User: My target is a disulfide oxidoreductase from Desulfuromonadales. The site spans helical stretches and neighbouring loops, and the binder is an antibody Fv.

Target: MNLKVNKNMTFKDVLDMGPEVVQVFVKYNMGCVGCAAAKFESIEQGAKAHGVNLDDLLRDLNNALND

Starting binder: VH: QVQLVESGPEMRKPGESLKISCKTSGYTSAYIWIAWVRQLPGKGLQWMGIIQADGSDKRYHPSVQGHVTMSTDSSLTTAYLQWSSLKASDTGIYYCARVFDFYESLSIMASWGQGTLVTVSS VL: DIQLTQSPDSLAVSLGERATINCKSSQSLLDSDTGYNSLAWYQHKSGQPPKLLFFWGSLRNSGVSDRFSGSGSGTDFTLTIDNLQAEDVALYYCQHSFETPWNFGQGTKLEIK

Structure prediction before any mutation:
């Protein structure tokens, strides 16, 4: 499986890949990841801040983009 | 897991005051927005307004502005909706919702409270 | 303010058939910066909070059956329910967040024929 999303990418990078990722962020209650301050944080940083399991988040993001 | 828990059902007479609440569990911050949406008897859903969790900004639907007040507490976990003088026409179910704000003009109300029944009758 | 008009106000559809609900906006909901439409669909069953079905016109929310589809752009939007099931009996609303107030349509009542 080719992983399109990794932990070092920013939320802006991931949002720019396609709108399908938004439903993943909604699932994890990550609703302010598009704001100016937060969107340049890494996926890893955001998962930690929100108390979200990083492996689960990355799996779901990659699944959303591998239509 | 996001949960929004609203206060219990209320019965009042016209002219009385009332304050209902919506408490969020899980992640919160000053940048979060909470929406209020109501359903009056025989009517559809009506968006009432939004308020930022720290209370620093709020927007009302014109039809309710001046009649209701939205507020929040300093813990960033609770939003309030209140009336200083209820009308019988305020009878309905009041929902709060968590706003997801990824792009300007494209906000999403994805997580909802269970609703508060407000009954106003003489 | 932007007004949303749904049609029909109510409809009855036989089990296993297709239900179609239309939403027309008084102005375009296309956000020029992103190319997405500011249009959501909600299902509302008695005794439950509203459930988000679609956002941005056609993007399915997590947990929504693939029997449902959202389509359209600009001012004209459609919610389609294929292979109608008894659990689909509800009120359905379109809603926009293009600018405040974030108005809902008047609602469409869906019943089993």
């Amino acid at each position: 499986m080719n992983l399109k999303v990794n932990k070092n990418m920013t939320f802006k990078d991931v949002l720019d890949m396609g709108p399908e990722v938004v439903q993943v962020f909604v699932k994890y209650n990550m609703g302010c990841v598009g704001c100016a301050a937060a969107k340049f944080e890494s996926i890893e940083q955001g998962a930690k801040a929100h108390g979200v399991n990083l492996d689960d988040l990355l799996r779901d993001l990659n699944n959303a983009l591998n239509d | 897991q996001v949960q929004l828990v609203e206060s219990g059902p209320e019965m009042r007479k016209p002219g009385e005051s009332l304050k209902i609440s919506c408490k969020t569990s899980g992640y919160t911050s000053a940048y979060i927005w909470i929406a209020w949406v109501r359903q009056l008897p025989g009517k559809g859903l009506q968006w009432m307004g939004i308020i930022q969790a720290d209370g620093s900004d709020k927007r009302y639907h014109p039809s309710v502005q001046g009649h209701v007040t939205m507020s929040t507490d300093s813990s960033l976990t609770t939003a309030y909706l209140q009336w200083s003088s209820l009308k019988a026409s305020d009878t309905g179910i009041y929902y709060c919702a968590r706003v997801f704000d990824f792009y300007e003009s494209l906000s999403i109300m994805a997580s909802w409270g269970q609703g508060t029944l407000v009954t106003v009758s003489s | 303010d932007i007004q949303l008009t749904q049609s029909p106000d109510s409809l009855a559809v036989s089990l296993g058939e297709r239900a179609t609900i239309n939403c027309k906006s008084s102005q375009s909901l296309l956000d020029s910066d992103t190319g997405y439409n500011s249009l959501a669909w909600y299902q509302h069953k008695s005794g439950q909070p509203p459930k988000l079905l679609f956002f941005w016109g056609s993007l399915r929310n997590s947990g929504v059956s693939d029997r449902f589809s959202g389509s359209g752009s600009g001012t004209d939007f459609t919610l389609t329910i294929d292979n109608l099931q008894a659990e689909d009996v509800a009120l359905y609303y379109c809603q926009h967040s293009f600018e405040t107030p974030w108005n809902f349509g008047q609602g469409t009542k869906l019943e089993i024929k």

Expert: Every structure and outcome here reflects a prediction of the interface, not a laboratory measurement. Numbering is sequential along each chain. Binder residues are marked heavy or light; all others are the target's.

User: Light Leu59, in CDR-L2, rests against Pro19. Does light Leu59 to Lys make a better or worse binder?

Expert: A worse one, as predicted. Lysine still meets Pro19, but heavy Phe102 loses Gly31. A long, charged side chain may suit this spot poorly.

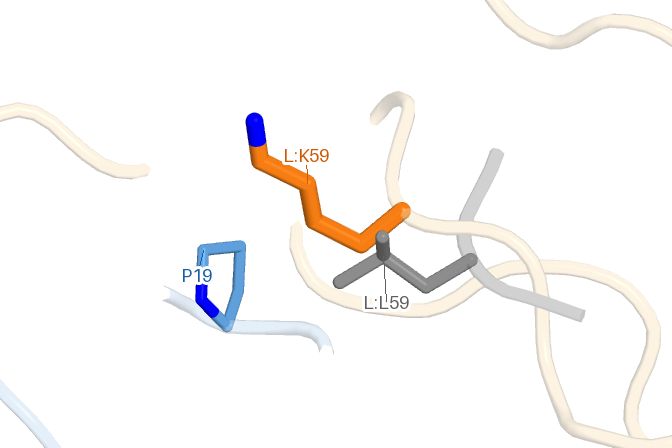
Light Leu59 to Lys beside Pro19, with the old side chain gray, the new one orange and target residues blue. The close-ups each come from a single predicted structure, whose polar contacts are dashed; the discussion ignores those that don't recur across predictions.

User: Light Arg60 only grazes Gln23. Is light Arg60 to Asn worth it?

Expert: Not for binding; no change is expected. Asparagine also grazes Gln23, suggesting a peripheral position, although heavy Phe102 loses Gly31.

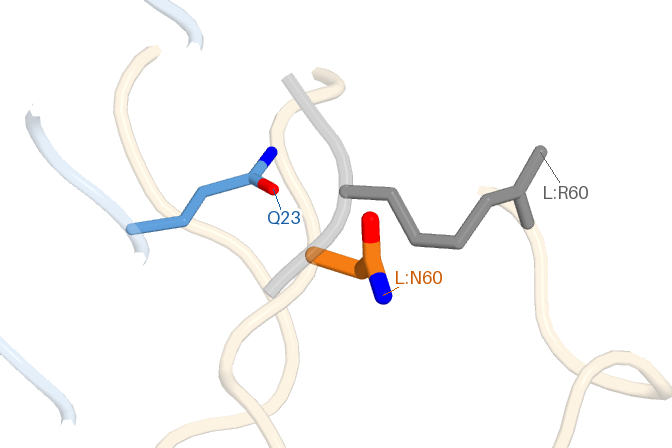
Light Arg60 to Asn, with Gln23.

User: Heavy Phe100, in CDR-H3, lies against Val26, Asn29 and Gly31. Is heavy Phe100 to Asn likely to strengthen binding?

Expert: No, weaker binding is predicted. Asparagine keeps only Gly31, probably lacking the ring's reach. Heavy Arg98 loses its hydrogen bond to Asn29, though light Ser62 now meets Lys27.

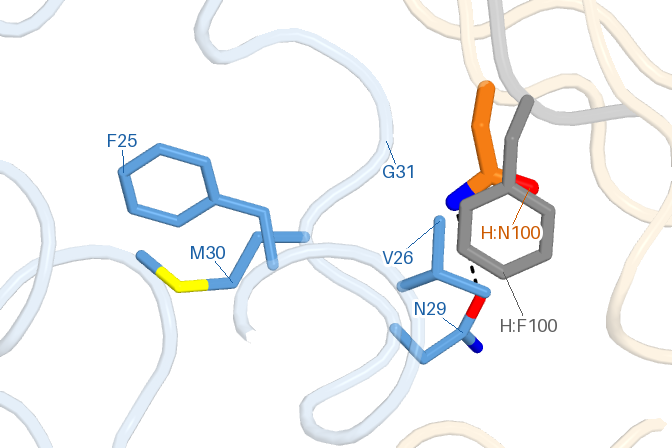
Heavy Phe100 to Asn, with Val26, Asn29 and Gly31.

User: Heavy Asp57, in CDR-H2, has no steady target contact. Is heavy Asp57 to Glu better or worse?

Expert: Neither; predicted binding stays comparable. Glutamate keeps the charge and likewise finds no lasting partner.

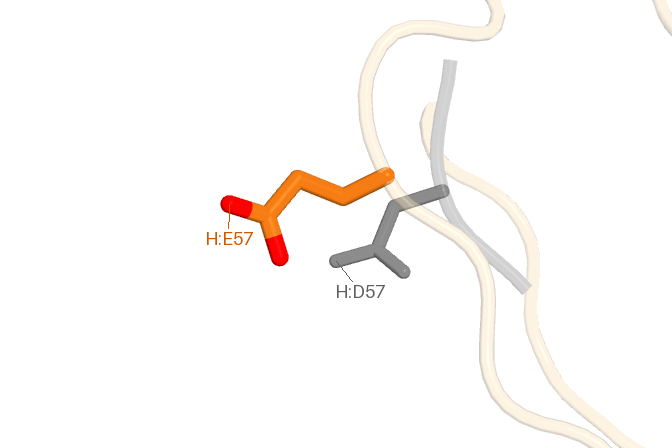
Heavy Asp57 to Glu, with no target residue close enough to draw.

User: I'm thinking about light Leu59 to Asn, back at the Pro19 contact. Worth it?

Expert: Probably, yes. A gain is predicted, and this becomes the parent sequence for the next step. Asparagine keeps Pro19, while hydrogen bonds appear elsewhere: heavy Gln1 to Lys27 between backbones, heavy Tyr27's backbone to Asn29, and heavy Tyr103 to Asp16. The compact polar residue may let the whole Fv settle better.

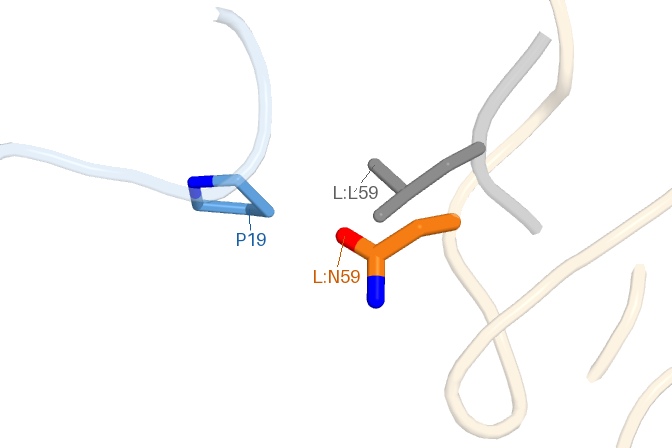
Light Leu59 to Asn, with Pro19.

User: Is heavy Phe100 to Leu, replacing the ring against Val26, Asn29 and Gly31, likely to strengthen binding?

Expert: No, predicted binding falls sharply. Leucine touches the same residues, but the pose shifts. Heavy Gln1, Tyr27 and Arg98 lose their hydrogen bonds, although heavy Ser111 gains one to Asn29 and light Phe55 meets Gln23 and Val26. Hydrophobicity alone seems unable to replace a flat ring.

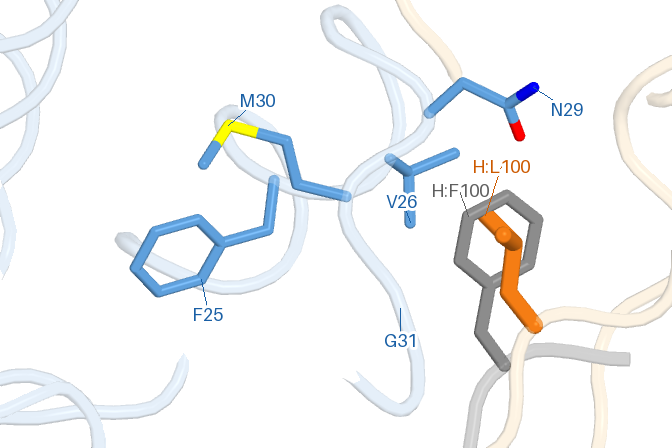
Heavy Phe100 to Leu, with Val26, Asn29 and Gly31.

User: Heavy Ala110, in CDR-H3, touches Val26. Does heavy Ala110 to Tyr make a better or worse binder?

Expert: A worse one, by prediction. Tyrosine keeps Val26 and hydrogen-bonds to Gln23, but heavy Phe102 loses Val26 and heavy Tyr27 loses Ala49. The bulk may crowd existing packing.

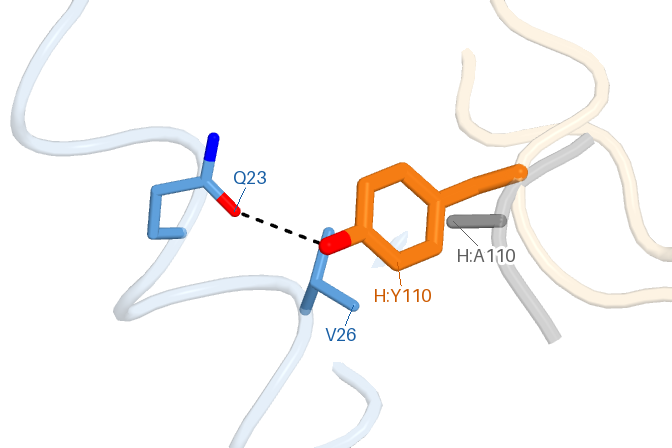
Heavy Ala110 to Tyr, with Gln23 and Val26.

User: Heavy Tyr103, in CDR-H3, leans on Leu15 and hydrogen-bonds to its backbone and to Asp16. Is heavy Tyr103 to Phe worthwhile?

Expert: Probably not; a large drop is predicted. Phenylalanine touches Leu15 and Lys39 but cannot make those bonds. The binder shifts, losing contacts with Gln23, Lys27 and Ala49, so the hydroxyl probably helps anchor it.

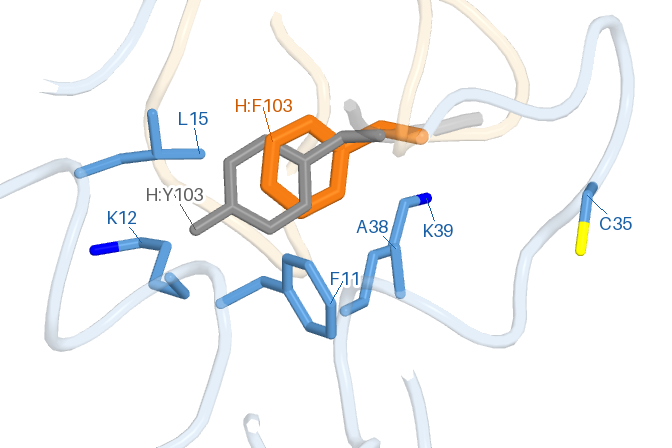
Heavy Tyr103 to Phe near Leu15 and Lys39, with the old binder laid onto the new pose.

User: Would heavy Tyr103 to Asn, at that same Leu15 and Asp16 contact, strengthen binding?

Expert: No, it is predicted to weaken greatly. Asparagine merely brushes Lys39. The pose moves and, despite new contacts elsewhere, heavy Phe102 loses Val22 and Val26. This polar side chain is probably too short to stand in.

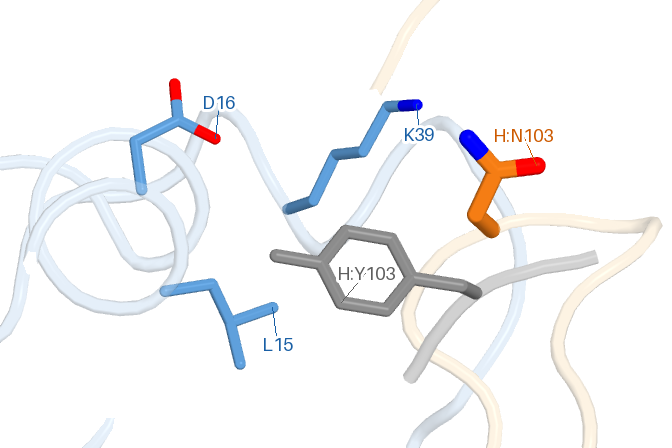
Heavy Tyr103 to Asn, with Leu15, Asp16 and Lys39.

User: Light Asn61, in CDR-L2, just skims Gln23. Is light Asn61 to Met better or worse?

Expert: Better in the prediction, so the substitution joins the parent sequence. Methionine also only skims Gln23, while light Phe55 gains Pro19. The effect may be indirect; methionine's own contacts don't explain it.

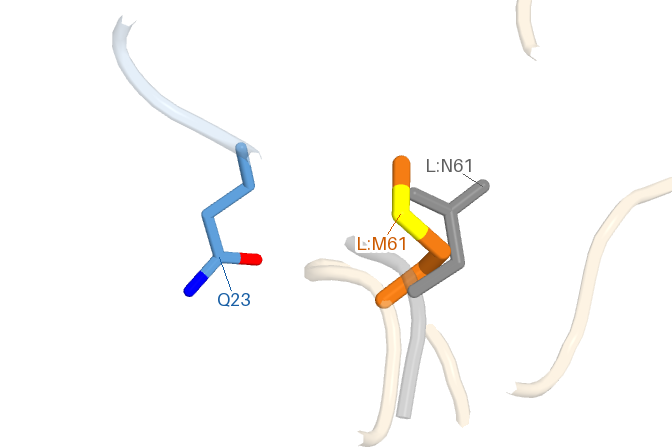
Light Asn61 to Met, with Gln23.

User: Light Phe55, a framework residue, covers Pro19 and Val22. Is light Phe55 to Lys worth trying?

Expert: Probably not; binding is predicted to fall steeply. No reliable pose emerges, so new contacts are unknown. Replacing a ring with a charge plausibly disrupts this nonpolar patch.

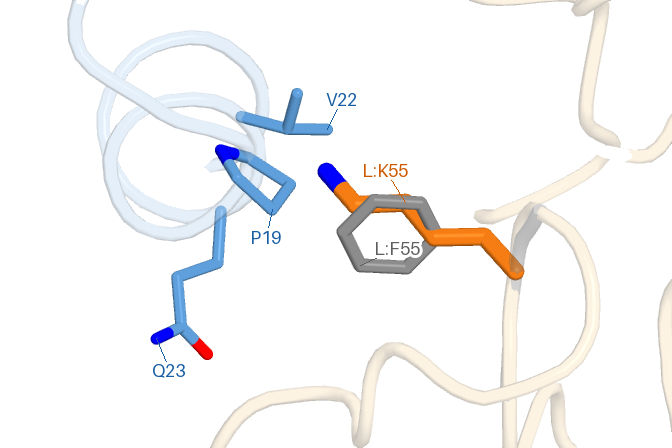
Light Phe55 to Lys, laid onto the earlier pose, with Pro19, Val22 and Gln23.

User: Light Asn59 sits against Pro19. Is the reversal, light Asn59 to Leu, likely to help?

Expert: No, modelled binding weakens. Leucine still touches Pro19, but light Phe55 no longer does. Asparagine again seems to help through contacts made by other residues.

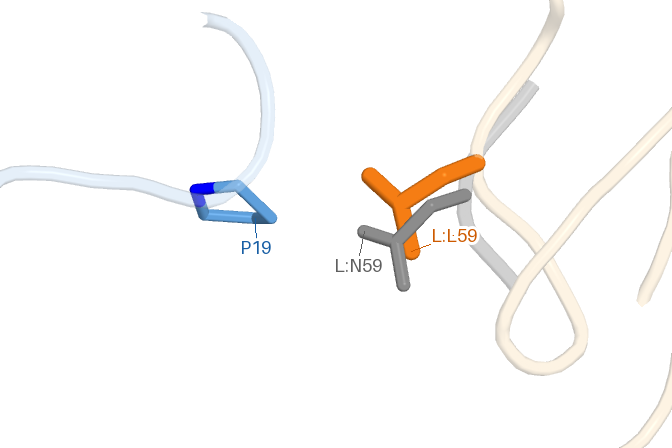
Light Asn59 to Leu, with Pro19.

User: Heavy Ile32, in CDR-H1, lacks a lasting target contact. Is heavy Ile32 to Val better or worse?

Expert: Neither; the prediction is comparable. Valine makes no steady contact either, so the missing methyl group probably matters little.

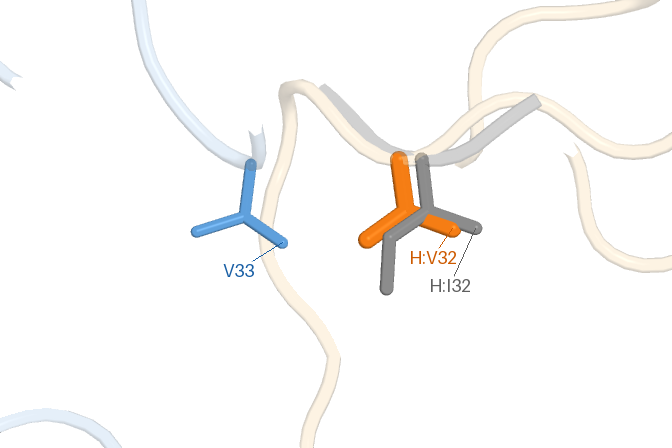
Heavy Ile32 to Val, with Val33.

User: What about light Arg60 to Gly, removing the side chain that grazes Gln23? Worth it?

Expert: Not for binding; no change is expected. Glycine has no stable contact, while light Ser62 gains a hydrogen bond to Gln23. The arginine again looks dispensable.

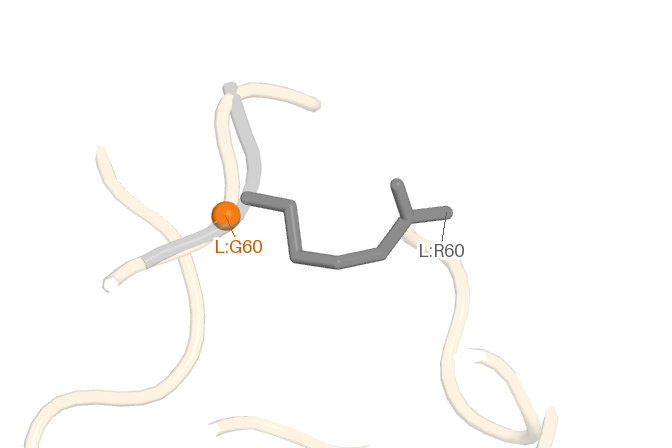
Light Arg60 to Gly, with no target residue close enough to draw.

User: Heavy Phe102, in CDR-H3, nestles among Leu15, Val22, Phe25, Val26 and Gly31. Is heavy Phe102 to Tyr likely to strengthen binding?

Expert: No, it is predicted to be neutral. Tyrosine trades Val26 for Met30 and hydrogen-bonds to that residue's backbone, while heavy Gln1 loses its bond to Lys27. Gains and losses may cancel.

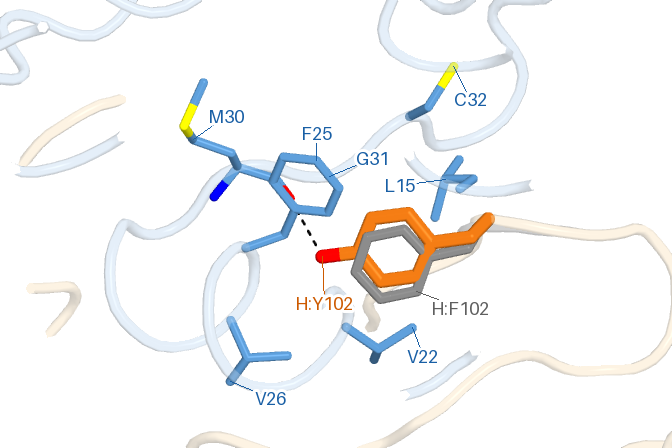
Heavy Phe102 to Tyr, with Leu15, Val22, Phe25, Val26 and Met30.

User: Does heavy Tyr103 to Lys, replacing the partner of Asp16 and the Leu15 backbone, make a better or worse binder?

Expert: A worse one, as modelled. Lysine could in principle pair with Asp16, yet it holds no steady contact. A flexible amine apparently cannot replace a hydroxyl positioned by a rigid ring.

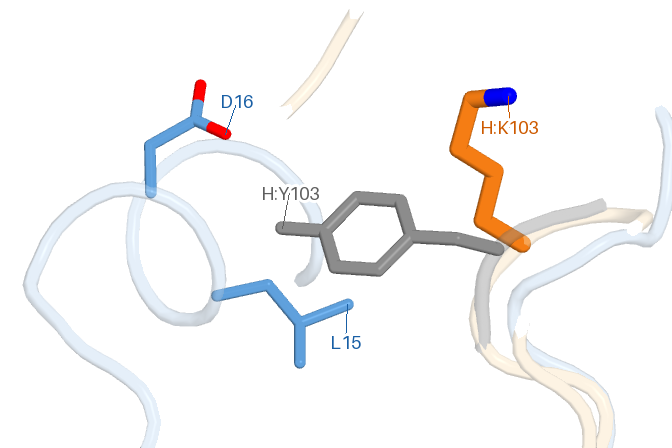
Heavy Tyr103 to Lys, with Leu15 and Asp16.

User: Heavy Phe100 currently touches Val26 and Asn29. Is heavy Phe100 to Tyr worth it?

Expert: Not for binding, which is expected to stay similar. Tyrosine keeps both and adds Gly31, and heavy Arg98 bonds to the Asn29 backbone. Given the asparagine and leucine results, the aromatic ring seems to be what counts.

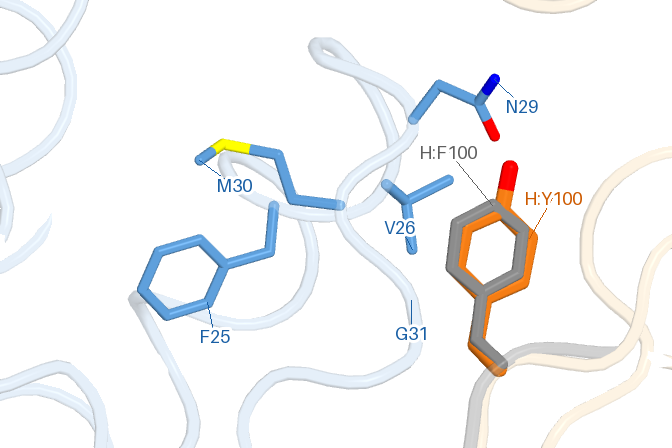
Heavy Phe100 to Tyr, with Val26, Asn29 and Gly31.

User: Which design comes out best, and what does this target want?

Expert: The best carries just light Leu59 to Asn and light Asn61 to Met. Its predicted binding is far better than the start's, with moderate confidence in the interface.

Final sequence: VH: QVQLVESGPEMRKPGESLKISCKTSGYTSAYIWIAWVRQLPGKGLQWMGIIQADGSDKRYHPSVQGHVTMSTDSSLTTAYLQWSSLKASDTGIYYCARVFDFYESLSIMASWGQGTLVTVSS VL: DIQLTQSPDSLAVSLGERATINCKSSQSLLDSDTGYNSLAWYQHKSGQPPKLLFFWGSNRMSGVSDRFSGSGSGTDFTLTIDNLQAEDVALYYCQHSFETPWNFGQGTKLEIK

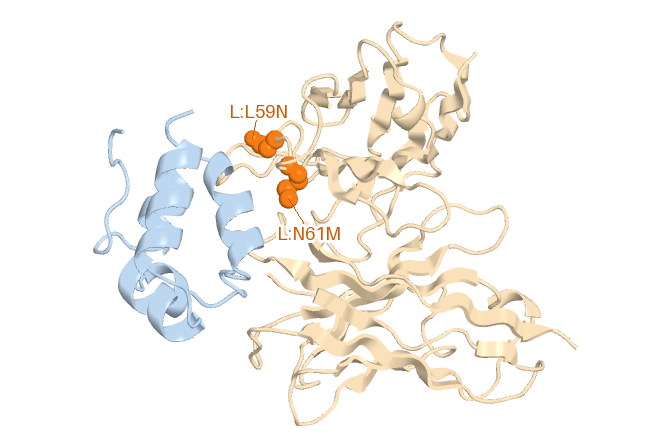
The final complex, with the target pale blue, the binder pale orange and side chains that differ from the start as orange spheres.

The predictions favor aromatic rings over the target's largely nonpolar surface. Heavy positions 100 and 102 accept Phe or Tyr, the first against Val26 and Asn29, the second among Leu15, Val22 and Phe25. Light Phe55 covers Pro19 and Val22 alongside light Trp56, which is untested. Heavy 103 favors tyrosine specifically, its hydroxyl reaching Asp16 and the Leu15 backbone.

At the edge, the predictions favor Asn at light 59 and Met at light 61, probably through indirect effects, while the substitutions tried at heavy 32, heavy 57 and light 60 change little. They argue against removing the ring at heavy 100, putting a bulky residue at heavy 110, or placing lysine at light 55, light 59 or heavy 103.